Mutating a minibinder against a Bellilinea MoaD/ThiS family protein

The target is a MoaD/ThiS family protein from Bellilinea, possibly a single domain of it.

Target sequence: MPKAVHRRKKEMAETIRVQISAPFEVPGQDTAGWVQLPAGSRVSDLLRLARPPLALRLLPVVVNGKTAGRRHVLQDGDRVVFLLPMSGG

Starting minibinder: MSFEEIIYRYLQELTEEDFDEVLEMMKEEGLFEDEVERLMNEEDLDEETKIEILFELIMEILFQ

Co-folded model of the target and the binder:
Amino acid sequence: MPKAVHRRKKEMAETIRVQISAPFEVPGQDTAGWVQLPAGSRVSDLLRLARPPLALRLLPVVVNGKTAGRRHVLQDGDRVVFLLPMSGG
Amino acid sequence: MSFEEIIYRYLQELTEEDFDEVLEMMKEEGLFEDEVERLMNEEDLDEETKIEILFELIMEILFQ
């Protein structure tokens, strides 16, 4: 159980962890849904790693309940949810 | 707000760089080559027209 991010007061962390909810398998995601990224990573960097299907790559993601675009800078502990295409009915 | 409205508003907020990245993804997949090339290269299209065209292409990918 890695708890390194909470054990010390570090101002300059080199990696972050984001929790991903996706309808496809994400490389490197652990059983609790976490993926590690370099600090300063953006949604676009996450997409490059996760390689979602094209349809999902074209859409915004939801970060902590708010729509976020490709340039949004991810923070440690962010929850990222991929939108599922749904039309009325 | 409907899913379609969420996507349309997202497209309206894209920077030119983000717009180009979306087009590059479509180009890499070989989709809509003529329309994508037009959106990438034609300077005479106004921004609203570009967004409307891109929206239609995305809807076609998602639902057809």

Every structure and binding outcome here comes from computation, and none has been measured.

The first step is p.Ile61Tyr, which is predicted to bind worse than the starting design. Ile61, in the binder's fourth helix, rests against Ala55 and Leu58 on a target helix. With tyrosine there, the complex cannot be placed reliably, so we have no new contacts to inspect. A long aromatic side chain with a polar tip may simply be too much for this small nonpolar surface. The starting design remains the current lead.

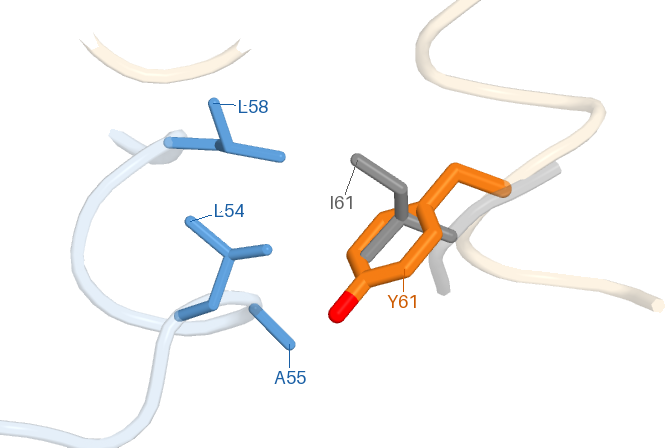
The p.Ile61Tyr site with target Leu54, Ala55 and Leu58, showing the old side chain in gray, the new one in orange and the target's residues in blue. Dashes in these pictures mark polar contacts in a single prediction; the text counts only contacts that most of the models share.

With p.Thr15Ser, predicted affinity holds about level. Thr15 lies in a binder loop and only grazes target Arg71, and the serine makes no consistent contact with the target. The missing methyl group seems to have been doing little, and the mutation is not kept.

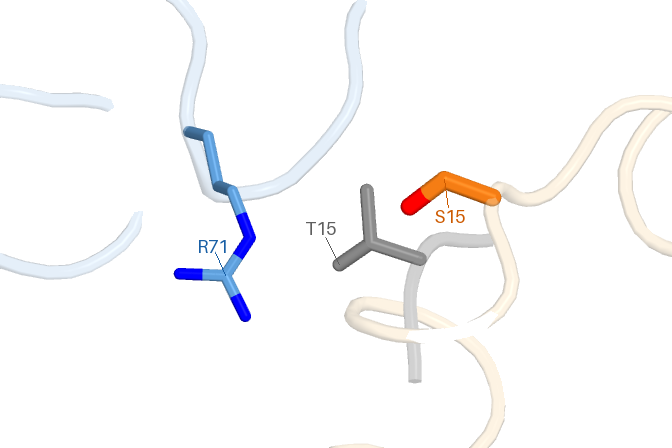
The p.Thr15Ser site with target Arg71.

Under p.Val22Ser, interaction with the target is predicted to be strongly favoured. Val22, in the binder's second helix, only brushes target Leu58, whereas serine hydrogen-bonds to Arg70 in a target loop. A marginal nonpolar contact has become a specific polar one, which probably accounts for the gain. It comes even though binder Ile7 slips off target Pro60, and binder Glu17 and Asp18 stop packing against Arg71. This variant becomes the current lead.

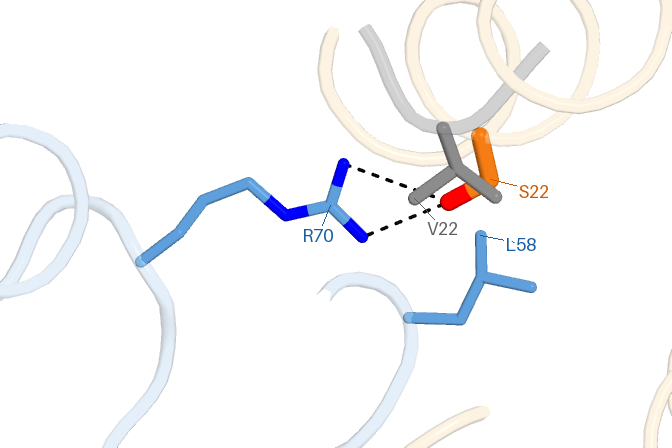
The p.Val22Ser site with target Leu58 and Arg70.

Compared with that lead, p.Asp18Ser is predicted to be far worse. Asp18, also in the second helix, forms a salt bridge with target Arg71. Serine is shorter and uncharged, and the variant has no dependable binding pose. The likely reading is that an acid beside the target's adjacent arginines helps position the binder. Asp18 stays.

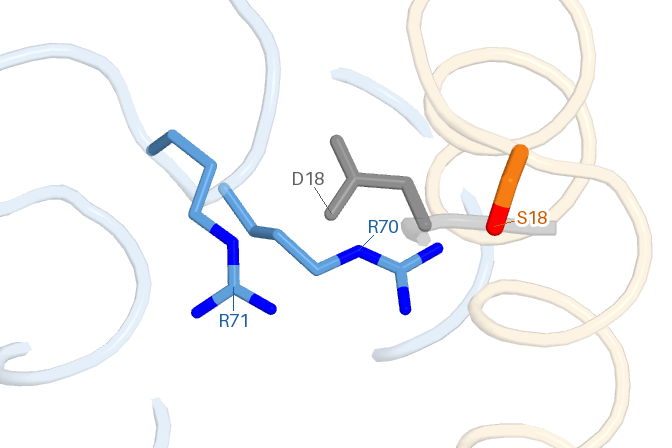
The p.Asp18Ser variant laid onto the earlier design's pose, with target Arg70 and Arg71.

As a result of p.Leu62Val, predicted affinity increases. Leu62, in the fourth helix, sits against target Ala55, Leu59 and Pro85, and valine keeps Leu59 and Pro85 while giving up Ala55. Elsewhere, binder Ile7 returns to Pro60, Asp18 gains a backbone hydrogen bond with Arg70, and Ile61 reaches Leu54. I suspect the smaller side chain lets the whole binder settle more comfortably. Val62 joins Ser22 in the current lead.

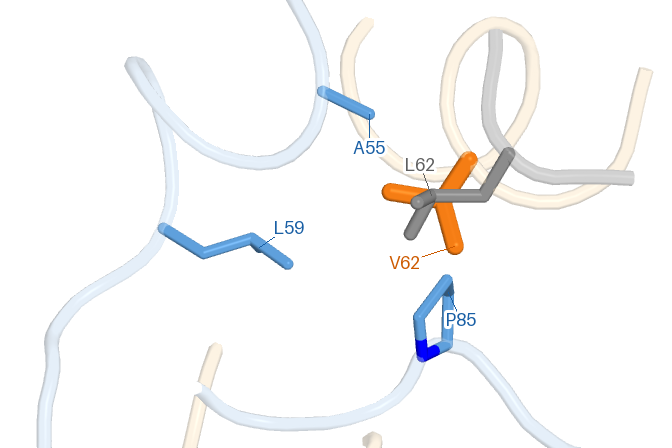
The p.Leu62Val site with target Ala55, Leu59 and Pro85.

Under the combination of p.Phe3Arg, p.Glu29Ala and p.Ile58Phe, binding is predicted to be strongly disfavoured. Phe3, in the binder's first helix, covers a nonpolar patch made of target Leu59, Leu83, Leu84 and Pro85. Arginine packs only against Leu83, although it hydrogen-bonds to the Leu84 backbone. Alanine at binder position 29, in the second helix, loses the glutamate's salt bridge to Arg57 and hardly reaches Leu54. Phenylalanine at binder position 58, in the fourth helix, meets target Leu58 as the isoleucine did. Binder Ile7 also leaves Pro60, and Met25 trades Arg70 for Arg57. The uncovered patch and the broken salt bridge are both plausible costs, but we cannot separate the mutations, and none is kept.

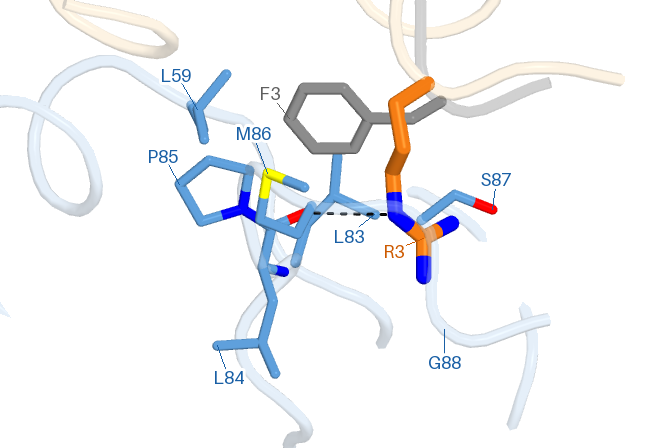
The p.Phe3Arg site with target Leu59 and the stretch from Leu83 to Gly88.

Against the current lead, p.Phe3Met with p.Asp18Trp and p.Glu21Asp is predicted to be much worse. Methionine retains only Leu83 of the target patch that Phe3 covered. Tryptophan keeps the backbone hydrogen bond with Arg70 and lies against that residue, but cannot replace the salt bridge to Arg71. Binder Glu21, in the second helix, pairs with both arginines, while the shorter aspartate pairs only with Arg71 and just packs against Arg70. Nonpolar coverage and charge pairing shrink together, so the blame cannot be assigned. All three mutations are dropped.

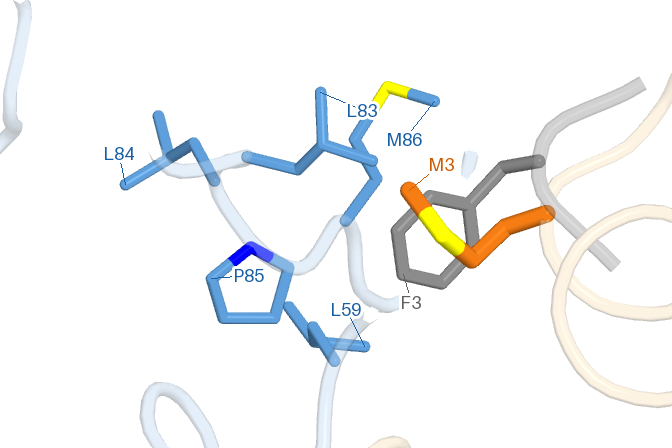
The p.Phe3Met site with target Leu59, Leu83, Leu84, Pro85 and Met86.

With p.Ser22Glu, predicted affinity falls sharply. Locally the exchange looks attractive, since the serine's hydrogen bond to target Arg70 becomes a salt bridge with added packing. But binder Glu21 loses its own salt bridge to Arg70, Asp18 loses its backbone hydrogen bond there, and Phe3 comes off Leu83. Some new packing, including binder Met26 on target Leu58 and Leu31 on Leu54, does not make up for it. The longer acid appears to compete for an arginine that its neighbours already engage well. Ser22 stays.

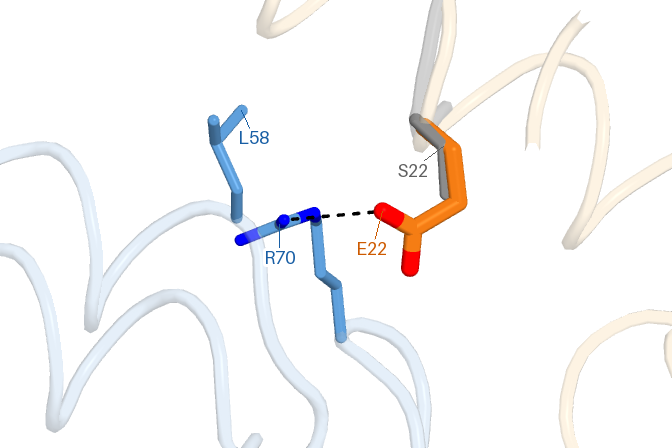
The p.Ser22Glu site with target Leu58 and Arg70, the old binder laid onto the new pose.

Under p.Ile7Asn, the modelled interaction is strongly disfavoured. Ile7, in the first helix, lies against target Leu59 and Pro60, and asparagine touches the same residues, so the contacts alone do not explain the drop. Possibly the cost lies in shielding a polar amide from water against a surface that offers it no hydrogen bond. The mutation is discarded.

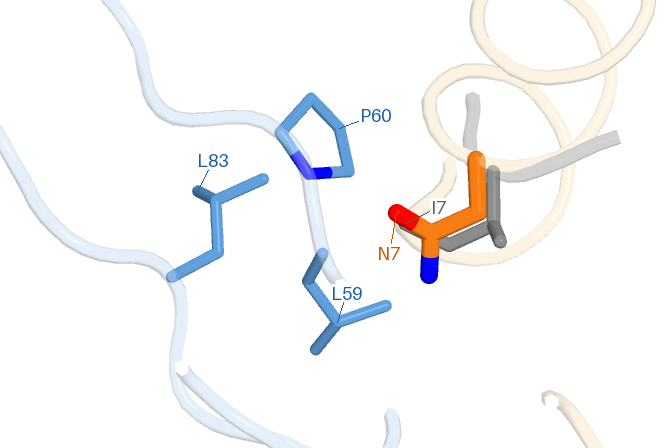
The p.Ile7Asn site with target Leu59, Pro60 and Leu83.

Next to the current lead, p.Phe3Leu with p.Asp18Glu and p.Leu31Val is predicted to be roughly equivalent. Leucine holds target Leu83 and Pro85 but releases Leu59 and Leu84. Glutamate keeps the negative charge and the backbone hydrogen bond with Arg70, though it packs against Arg71 without the salt bridge. Binder position 31, in a loop, skims Leu54 with either side chain. Elsewhere, binder Met25 gains Arg57 and Met26 gains target Leu58, while Ile7 loses Pro60. These conservative exchanges seem tolerable as a set, though gains could be masking losses. The current lead is unchanged.

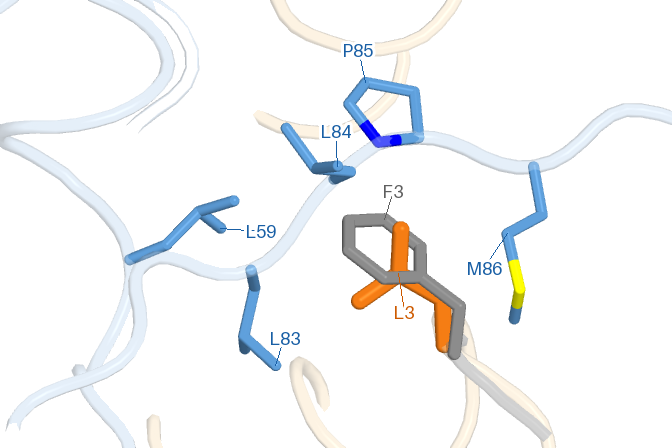
The p.Phe3Leu site with target Leu59, Leu83, Leu84, Pro85 and Met86.

As a result of p.Asp18Lys, predicted affinity decreases steeply. The aspartate has a salt bridge to target Arg71 and a backbone hydrogen bond with Arg70, while the lysine variant yields no trustworthy pose. Repulsion between a positive side chain and the arginines is a natural explanation, although the serine result suggests that losing the acid is damaging enough. Asp18 is retained.

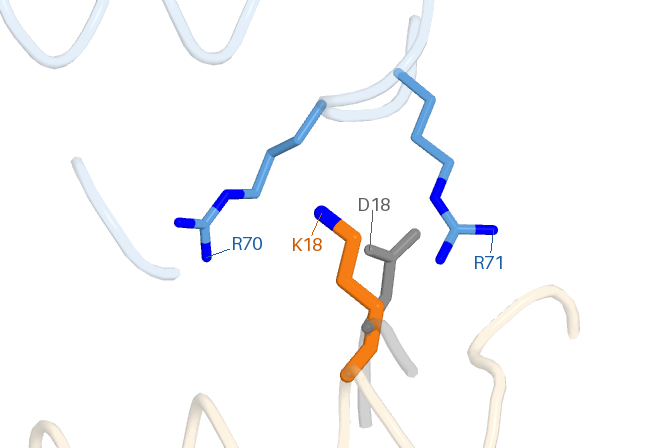
The p.Asp18Lys site with target Arg70 and Arg71.

Under p.Met25Val, binding is predicted to be disfavoured. From the second helix, Met25 spans target Leu54, Leu58 and Arg70, linking the nonpolar helix surface to the basic loop. Valine reaches only Leu58. Being hydrophobic is apparently not enough here, and the methionine's length and flexibility probably matter. Met25 stays.

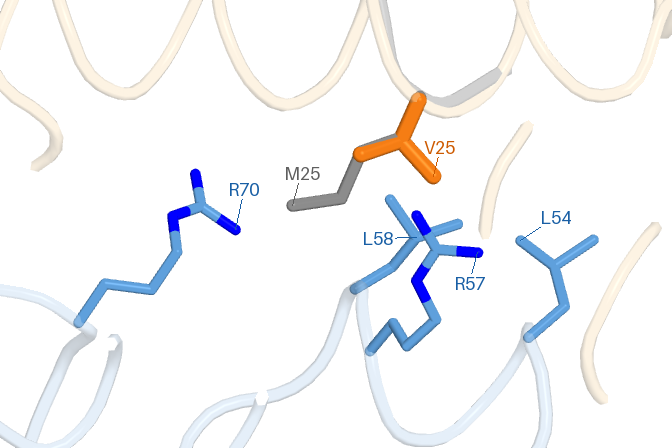
The p.Met25Val site with target Leu54, Arg57, Leu58 and Arg70.

Relative to the current lead, p.Asp18Asn is predicted to be far worse. Asparagine has nearly the shape of aspartate and can still form hydrogen bonds, but it cannot make the salt bridge to target Arg71, and the binding pose again becomes uncertain. This is good evidence that the charge itself matters, and it fits the tolerance of glutamate in the earlier combination. The mutation is set aside.

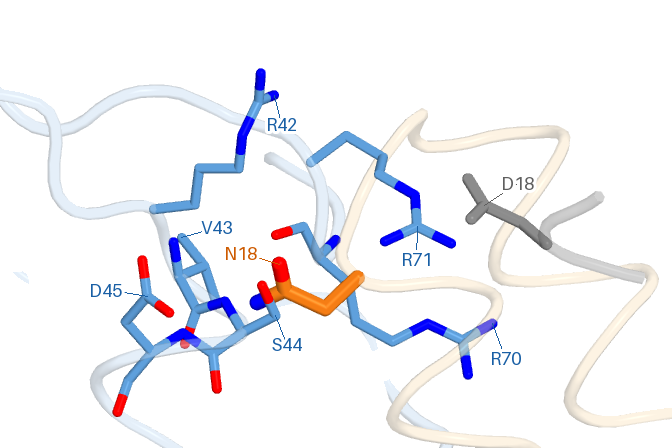
The p.Asp18Asn variant laid onto the earlier design's pose, with target Arg70, Arg71 and Arg42 through Asp45.

With p.Ile61Pro, predicted affinity drops heavily. In the current lead, Ile61 contacts target Leu54 and Ala55, and the proline variant gives no reliable complex. Proline has less nonpolar reach and no backbone amide hydrogen, so it may disturb the fourth helix as well as the packing. Like tyrosine, it seems a poor substitute for the branched aliphatic side chain, and Ile61 stays.

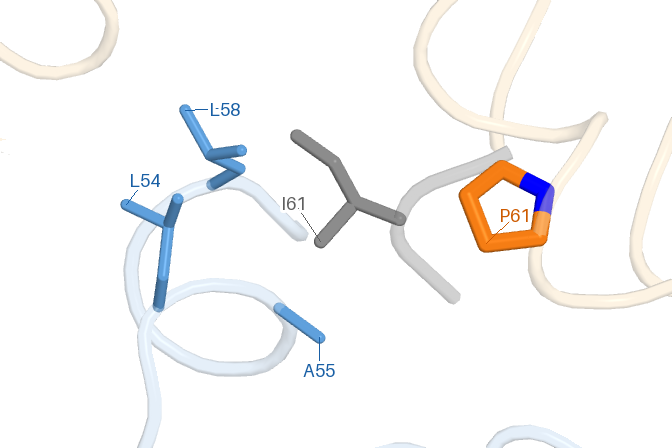
The p.Ile61Pro variant laid onto the earlier design's pose, with target Leu54, Ala55 and Leu58.

Under p.Glu4Asp, p.Ile6Met and p.Leu14Ala together, the interaction is predicted to be disfavoured. Binder Glu4, in the first helix, and Leu14, in the following loop, only graze target Ser87 and Arg70 respectively, and their replacements make no lasting contact. Ile6, also in the first helix, skims Thr67 and Leu83, while methionine packs properly against Leu83. Binder Met25 gains Arg57, and Met26 and Ile61 gain target Leu58, so the contacts do not readily account for the decline. The cost could lie within the binder's own fold. None of these mutations is carried forward.

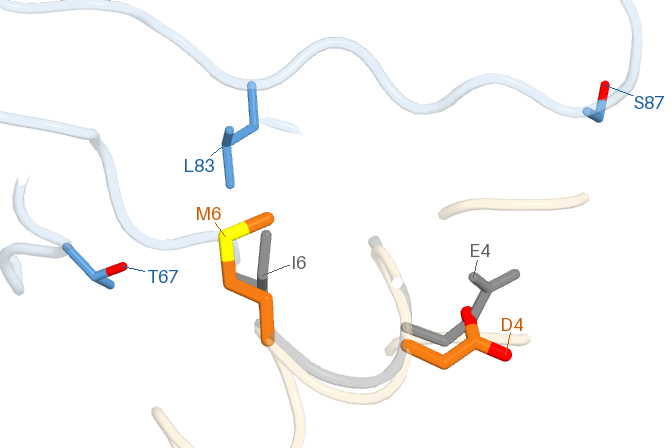
The p.Ile6Met and p.Glu4Asp sites with target Thr67, Leu83 and Ser87.

Set against the current lead, p.Ile7Val with p.Glu13Gly and p.Met26Ile is predicted to be better. Valine keeps target Leu59 and lets go of Pro60, while remaining nonpolar, unlike the earlier asparagine. Binder position 13, in the first helix, has no regular target contact before or after. In the second helix, isoleucine at 26 sits against target Leu58, which the methionine only brushed. Binder Met25 also gains Arg57, Ile61 gains target Leu58 and Val62 gains Ala55, although Glu21 loses its salt bridge to Arg71. Fuller packing around the target helix is a reasonable explanation, but no single mutation can take the credit. All three are kept.

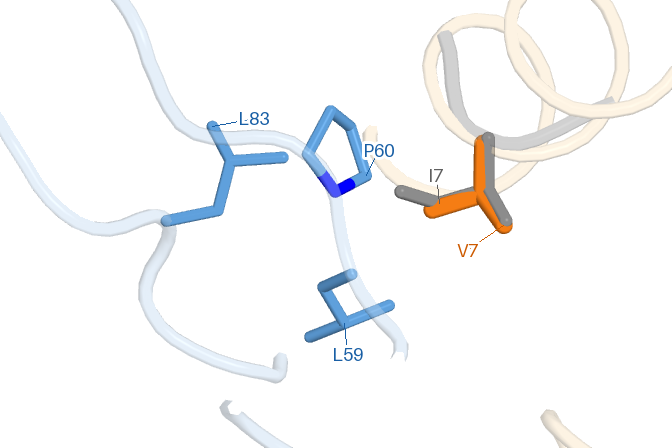
The p.Ile7Val site with target Leu59, Pro60 and Leu83.

That variant is the best of the run, carrying p.Ile7Val, p.Glu13Gly, p.Val22Ser, p.Met26Ile and p.Leu62Val. It is predicted to bind far better than the starting design, and its interface is modelled with confidence.

Final design: MSFEEIVYRYLQGLTEEDFDESLEMIKEEGLFEDEVERLMNEEDLDEETKIEILFELIMEIVFQ

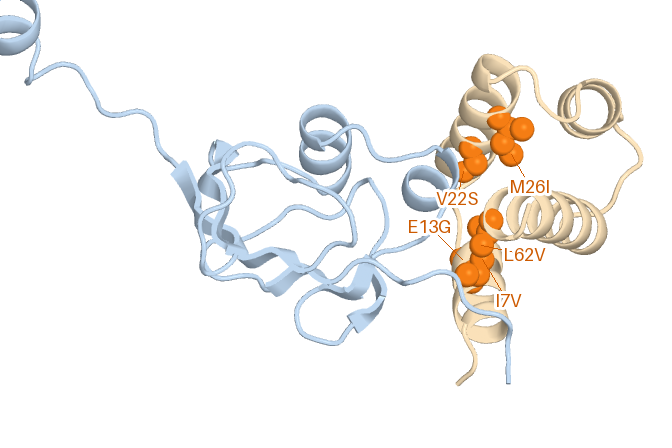
The whole final complex, with the target in pale blue, the binder in pale orange and the side chains that differ from the start as orange spheres.

At the target's Arg70 and Arg71, the predictions favour a well-arranged set of acids, binder Glu17, Asp18 and Glu21, together with a small hydrogen-bonding serine at 22. Position 18 appears to need its negative charge. Along the target helix bearing Leu54, Ala55 and Leu58, they favour aliphatic side chains of suitable reach: a long methionine at binder position 25, isoleucine at 61 and a compact valine at 62. Binder Ile26 and Ile58 add to that packing, and Glu29 pairs with target Arg57, though their individual worth is untested.

Over the target's Leu59, Pro60 and Leu83 through Ser87, the best model uses binder Phe3, Val7, Tyr10 and Phe63. Phenylalanine gives the widest coverage seen at position 3, with leucine tolerated in one combination, and position 7 seems to need a nonpolar side chain. The predictions argue against a neutral or positive residue at 18, glutamate at 22, asparagine at 7, a short side chain at 25, and tyrosine or proline at 61.